# Designing a minibinder against a ubiquinone-binding protein

The target, a ubiquinone-binding protein from Alphaproteobacteria: MPQFKDNQLLPFTPQQLYAMVLDIEKYPDFLPWCTRSEIIERLDGENKLYASVSAGYALYSETYLSKVLFQDAKKIEATYIEGPFKNLHTLWRFNENPKGCEILFSVDFEFEAGLLNSVAKYMFTQVTEKMVEAFVERAHVLYGNHSAS

The starting binder, 69 residues long: QNKKLSNKKAKKAAKSLIKTLRKNGANDEADILEKFVKSAKSEKSFRQLRAIVILFWQYLDEEEAEKIQ

This is the structural model for those sequences.
């Protein structure tokens, strides 16, 4: 069950926003908590890749491995393989809209110490606005003010 | 080079999270984290403590964040 969901309407195409989100090796360039993000293996025939993502601060990080399934311009889903969590699942959906694209984002995570999940959920709701804003700002950098030229 | 927080630093950072939670009125969450920190003895529990600290360092106010660096 997702522990966090967010909805954004952006004046860009589903193709543009999908491409931005799938470009996971660029995440350290604009996500403050992401220190490293690498595609380990890409399986073109299965619309699948495996990624190693490190979240952290300064010289300290925690690394997790994900399987990413993608459906062109519609969906990107990451499921947890290995790391410090019990589970981590993210889902992006890109829905065409007359004003651009509606992005649906959800995250479900779980610690093995179950009581930590309520603490983590509370803190995550306080910082996810910053995470969503980072992706929105990235979209405007890539496609917005400069697209007229 | 990336590295893991020591168990001592992870406990210190978690105490800073507890303080920030209390400042924001999230006393139930602070109580839960405090109990977890006090009972953390195994490598498994410290691994989870490091994860929560690292993932949520942005929740710390600026004063507390500086103490961890």
């Amino acid at each position: 069950m997702p522990q966090f969901k967010d909805n954004q309407l952006l004046p860009f195409t589903p193709q543009q926003l999908y491409a931005m989100v799938l470009d996971i090796e660029k995440y350290p360039d604009f996500l403050p908590w992401c220190t490293r993000s690498e595609i380990i293996e890409r399986l073109d025939g299965e619309n699948k890749l495996y990624a190693s993502v490190s979240a952290g601060y300064a010289l300290y990080s925690e690394t997790y491995l994900s399987k990413v399934l993608f459906q062109d311009a519609k969906k990107i889903e990451a499921t947890y393989i290995e790391g410090p969590f019990k589970n981590l699942h993210t889902l992006w959906r890109f829905n065409e809209n007359p004003k651009g694209c509606e992005i649906l984002f959800s995250v479900d995570f779980e610690f093995e110490a179950g009581l930590l999940n309520s603490v983590a959920k509370y803190m995550f709701t306080q910082v996810t606005e910053k995470m969503v804003e980072a992706f929105v700002e990235r979209a405007h950098v890539l496609y917005g003010n400069h697209s007229a030229s | 080079q990336n590295k893991k927080l020591s168990n001592k630093k992870a406990k210190k950072a978690a105490k800073s999270l507890i303080k920030t939670l209390r400042k924001n009125g999230a006393n139930d969450e602070a109580d839960i984290l405090e109990k977890f920190v006090k009972s953390a003895k195994s490598e498994k529990s410290f691994r989870q403590l490091r994860a929560i600290v690292i993932l949520f360092w942005q929740y710390l106010d600026e004063e507390e964040a500086e103490k961890i660096q």

The site has a helical side, where the target presents Val119, Ala120, Tyr122, Met123 and Phe124. Beside it lie a strand and loop carrying Tyr57 to Glu62, and a patch formed by Pro84, Phe85, Phe111 and Glu112.

All structures here are models, and every effect on binding is a prediction from a computed interface score, untested by experiment. Each variant is built from and compared with the reference, the best design up to that point.

## The rim and the third helix

What does Asn24Glu do in the binder's first helix? The variant is inferior by the score. Asn24 only grazes target Tyr122, whereas the longer glutamate hydrogen-bonds to it. That local gain does not explain the result, though losses elsewhere may, including the salt bridge from binder Lys4 to target Glu62.

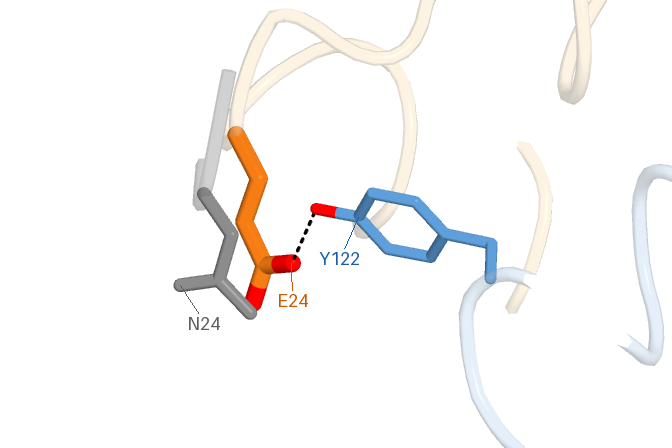
Asn24Glu beside target Tyr122, with the old side chain gray, the new one orange and target residues blue. These views use one predicted model apiece and draw its polar contacts as dashes; the text follows the consensus of the predictions, so the two can differ.

How do Lys4Met, Leu5Met, Phe36Asn and Leu55Val fare together? By the score, the combination is inferior. Met4 cannot form the lysine's salt bridge, and the small, polar Asn36 in the second helix keeps target Leu116 but loses Ala113. Met5 and Val55 retain their predecessors' partners, target Tyr60 and Phe85. Reduced hydrophobic cover may matter, but no edit is isolated.

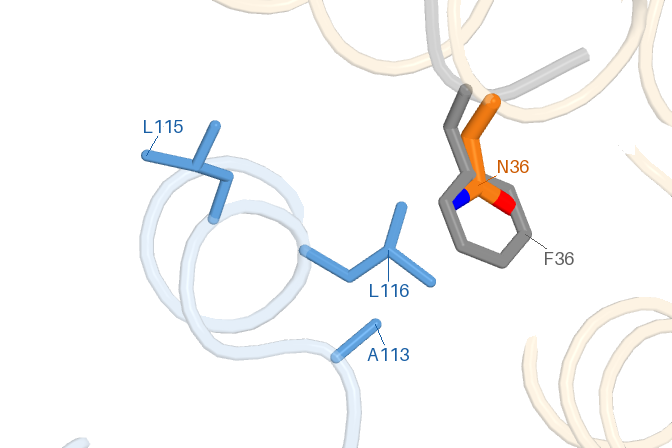
Phe36Asn with target Ala113, Leu115 and Leu116.

What happens with Ala51Arg, in the third helix? It is superior by the score and becomes the reference. Alanine rests only against target Pro84. Arginine keeps that contact, hydrogen-bonds to the proline's backbone and reaches target Phe111. A long nonpolar stem with a hydrogen-bonding tip seems to suit this patch, even though binder Lys4 loses its salt bridge.

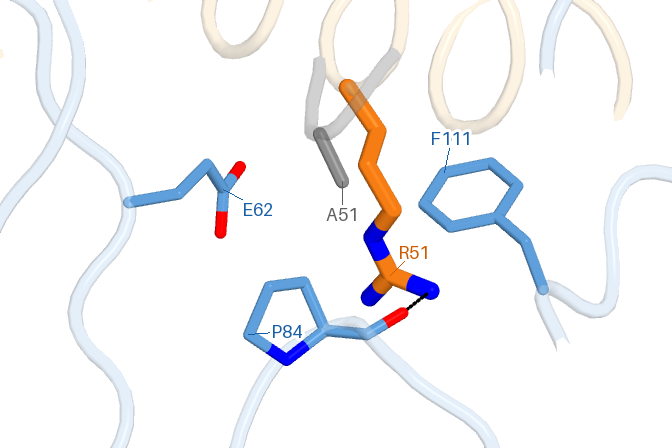
Ala51Arg with target Glu62, Pro84 and Phe111.

Does Glu66Met, in the fourth helix, make a difference? The score is essentially unchanged, and the reference stays. Glu66 hardly reaches target Tyr57, and methionine finds no lasting partner, so the added hydrophobicity appears to go unused.

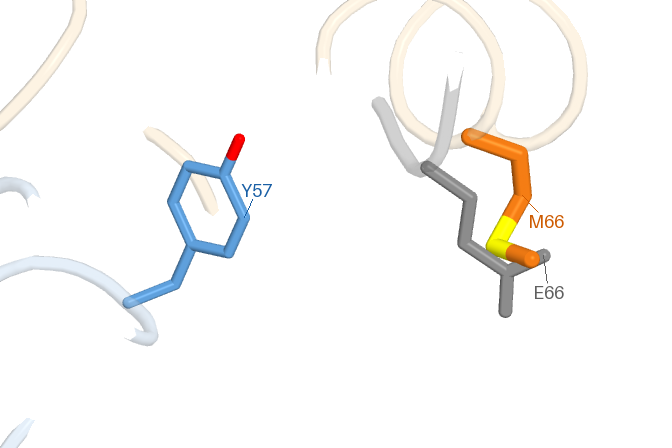
Glu66Met near target Tyr57.

## The face against the target's helix

What follows from Lys9Trp, Ile52Val, Leu55Ile and Tyr59Arg? This variant is far inferior by the score. Trp9 lies against target Tyr60 without the lysine's hydrogen bond. In the third helix, the shorter Val52 gives up target Phe111 and Ala120 while gaining Val119, and Ile55 moves from target Glu62 and Pro84 toward Met123 and Phe124. Arg59, in the following loop, loses the tyrosine's hydrogen bond to the backbone of target Gln126. The rearranged core may fit poorly, but the edits cannot be separated.

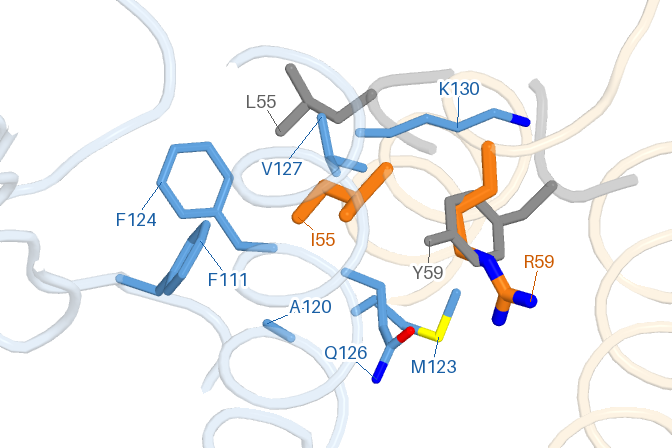
Leu55Ile and Tyr59Arg with target Phe111, Ala120, Met123, Phe124, Gln126, Val127 and Lys130.

How does the binder respond to Asn24Glu, Glu29Met, Phe56His and Tyr59Gly? The result is inferior by the score. Glu24 again bonds to target Tyr122, and Met29 adds target Ser118 to its contacts. However, Phe56 covers target Ala120, Met123, Phe124 and Val127, while the more polar histidine keeps only Met123. Gly59 replaces the tyrosine's packing with just a backbone hydrogen bond to target Lys130, and the binder shifts position. The lost aromatic packing is a plausible cause.

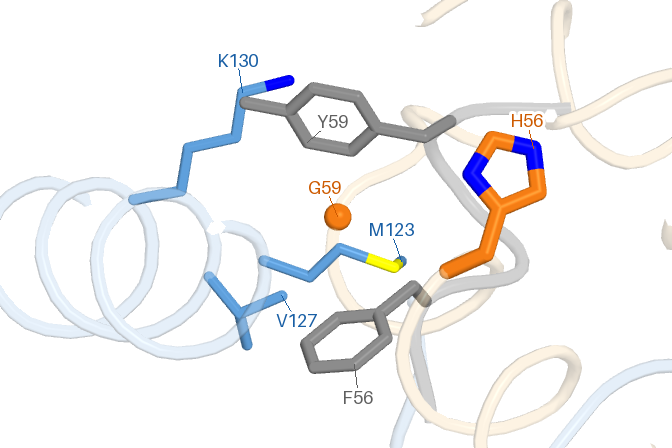
Tyr59Gly and Phe56His with target Met123, Val127 and Lys130, the old binder laid onto the new pose.

What about Leu5Ile, Lys9Val, Phe56Met and Tyr59Leu? These too give a design that is inferior by the score. Ile5 still meets target Tyr60, but Val9 cannot hydrogen-bond to it. Leu59 preserves much of the tyrosine's packing, while Met56 keeps only target Met123. Hydrophobicity alone may therefore be insufficient at position 56, although the other edits cloud that inference.

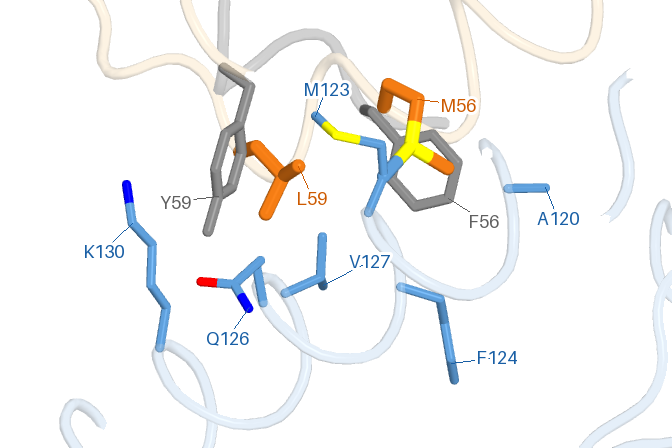
Tyr59Leu and Phe56Met with target Ala120, Met123, Phe124, Gln126, Val127 and Lys130.

## The N-terminal loop and the central contacts

What is the effect of Leu5Arg alone? The score rates it inferior. Leucine sits against target Tyr60, whereas arginine makes no stable contact. Binder Asn2 and Lys3 also lose their hydrogen bonds to the backbone of target Ser61 and Leu59. A nonpolar residue here probably helps hold the N-terminal loop against the target.

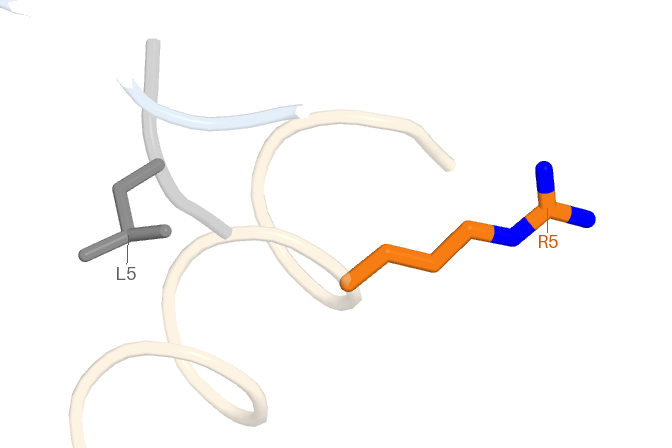
Leu5Arg, with the old binder laid onto the new pose and no target residue near enough to draw.

Where do Asn2Ser and Gln58Ile leave the design? It is level with the reference by the score, so neither edit is kept. Serine preserves the hydrogen bond to the backbone of target Ser61, and isoleucine meets target Trp33 as glutamine does. Both loop positions seem to tolerate these replacements.

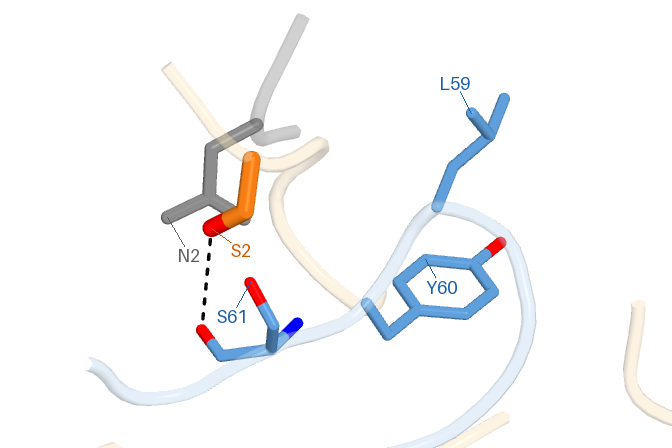
Asn2Ser with target Leu59, Tyr60 and Ser61.

Does Ile32Val matter in the second helix? The score shows no real difference, and Ile32 stays. Both branched side chains touch target Val119, so the extra carbon of isoleucine appears to contribute little.

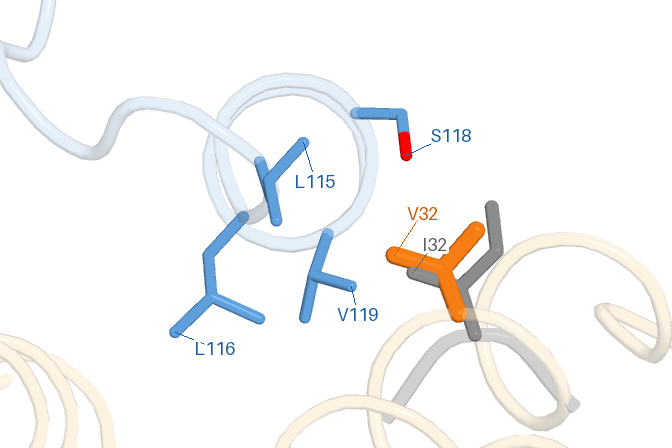
Ile32Val with target Leu115, Leu116, Ser118 and Val119.

What does Phe56Pro do just after the third helix? On its own, it makes the design inferior by the score. Proline touches target Trp33 and Val127 but gives up Ala120, Met123 and Phe124. This supports a need for the broad phenyl ring, although proline also restricts the backbone, which may add to the cost.

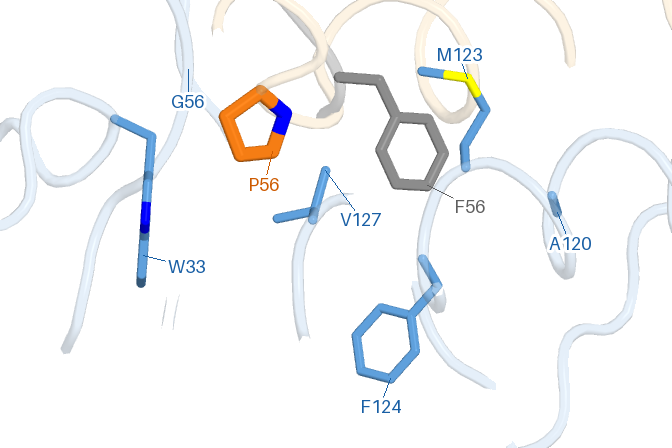
Phe56Pro with target Trp33, Gly56, Ala120, Met123, Phe124 and Val127.

## The chain ends and the aromatic surfaces

How do Asn2Lys and Leu5Met work as a pair? The variant is superior by the score, and both edits enter the reference. Lys2 loses the asparagine's hydrogen bond and only skims the target. Met5 reaches target Tyr57 as well as Tyr60, and binder Trp57 gains a hydrogen bond to the backbone of target Gly56. Flexible methionine may fit the tyrosines better than leucine, though its earlier appearance among other edits brought no gain.

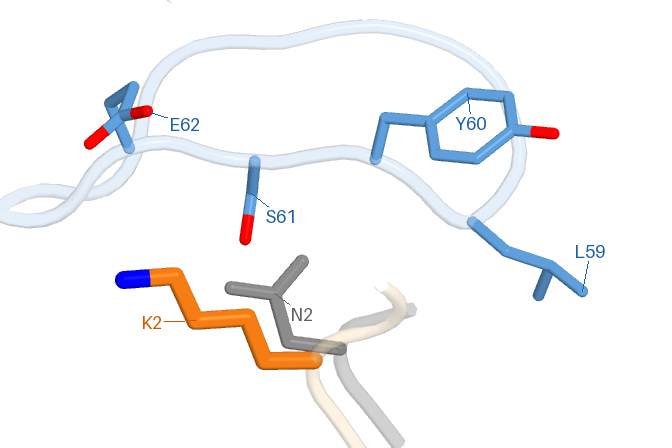
Asn2Lys with target Leu59, Tyr60, Ser61 and Glu62.

What if Lys2Asn restores the original residue? The score barely moves, so Lys2 remains. Asparagine hydrogen-bonds to both the backbone and side chain of target Ser61, where lysine has little contact, yet this brings no clear benefit. The preceding gain thus probably comes from Met5.

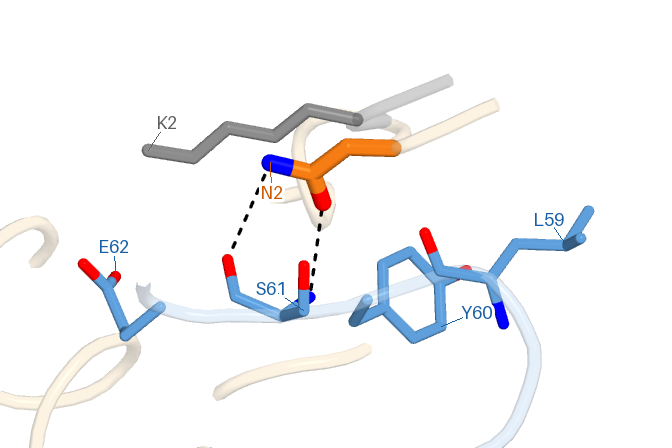
Lys2Asn with target Leu59, Tyr60, Ser61 and Glu62.

And Lys2Asn together with Leu17Gln, Asn24Glu and Gln69Leu? Superior by the score, this variant becomes the reference with all four edits. Asn2 regains its bonds to target Ser61, Gln17 touches target Met123 as leucine does, and Glu24 bonds to target Tyr122. At the C-terminus, Leu69 settles against target Tyr57 and Tyr60, where glutamine has no lasting contact. Binder Gln48 also gains a hydrogen bond to target Glu112. Since Asn24Glu alone is inferior on the starting design, any benefit from it presumably depends on context.

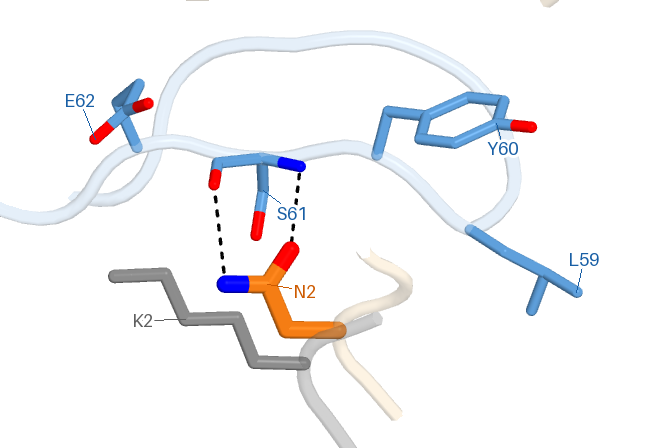
Lys2Asn, one of this variant's edits, with target Leu59, Tyr60, Ser61 and Glu62.

What changes when Leu69Gln undoes the terminal edit? The two designs are comparable by the score, and Leu69 stays. Glutamine gives up the packing on target Tyr57 and Tyr60, merely brushing Ala58 and Tyr60. The leucine's contacts therefore seem dispensable and are unlikely to account for the previous gain.

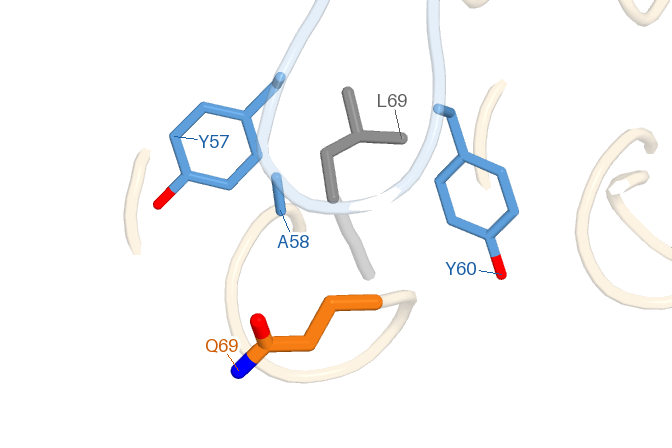
Leu69Gln with target Tyr57, Ala58 and Tyr60.

What comes of Lys4Tyr with Phe56Lys? By the score, the pair is far inferior. Lys4 has only a marginal contact with target Tyr60, and tyrosine has no steady one. Phe56 lies against target Phe109, Ala120, Met123 and Phe124, while lysine retains just Met123. Binder Gln48 and Arg51 also lose their polar links to target Glu112. A charge at this hydrophobic patch is the likelier cause, though it is not tested alone.

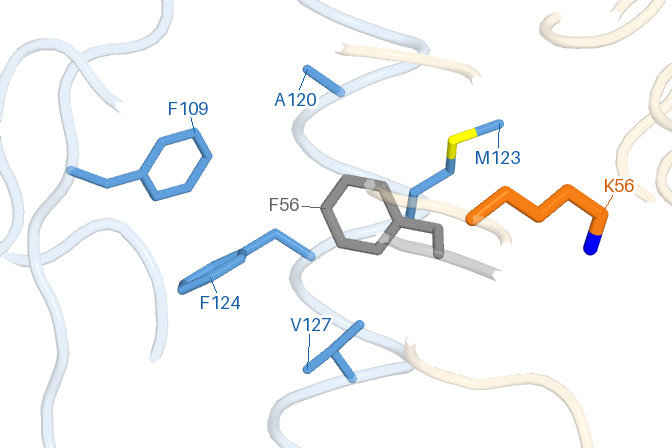
Phe56Lys with target Phe109, Ala120, Met123, Phe124 and Val127.

## What this target wants from a binder

The best design overall is the last reference: QNKKMSNKKAKKAAKSQIKTLRKEGANDEADILEKFVKSAKSEKSFRQLRRIVILFWQYLDEEEAEKIL

It differs from the start by Leu5Met, Leu17Gln, Asn24Glu, Ala51Arg and Gln69Leu. It is far superior to the start by the score, and its interface is predicted with confidence.

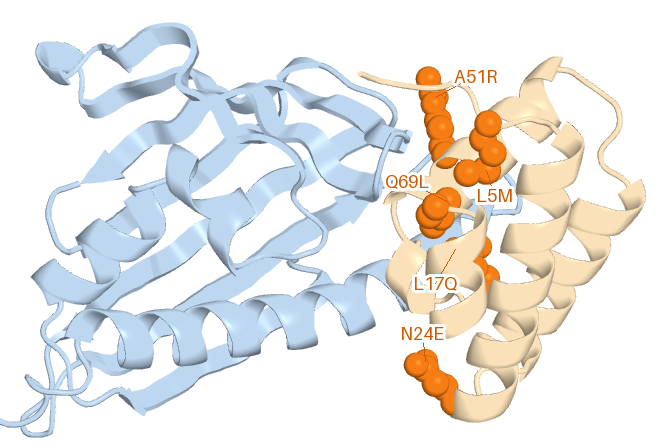
The final complex, with the target pale blue, the binder pale orange and side chains that differ from the start as orange spheres.

The predictions favor a hydrophobic center built on binder Ile52, Leu55, Phe56 and Tyr59, covering target Phe111 and the helix around Met123. Phenylalanine at 56 has the most consistent support, since every variant replacing it is inferior, though only proline is tried alone. Evidence for positions 52, 55 and 59, and for Phe36 against target Leu116, comes only from combined edits.

Beside that center, they favor arginine at binder position 51, which meets target Pro84 and Phe111 and, in the final model, forms a salt bridge with Glu112. Position 5 does best with a nonpolar side chain against target Tyr60, preferably methionine. Lys9 hydrogen-bonds to the same tyrosine and is worth provisionally keeping. Gln17 and Glu24 are supported only as part of their combination, while positions 2, 32, 58, 66 and 69 tolerate the replacements tried.

The predictions argue against arginine at position 5 and against trading the central aromatic rings for small or charged residues. They also caution against judging an edit by one added hydrogen bond, which can leave the whole design unchanged or inferior.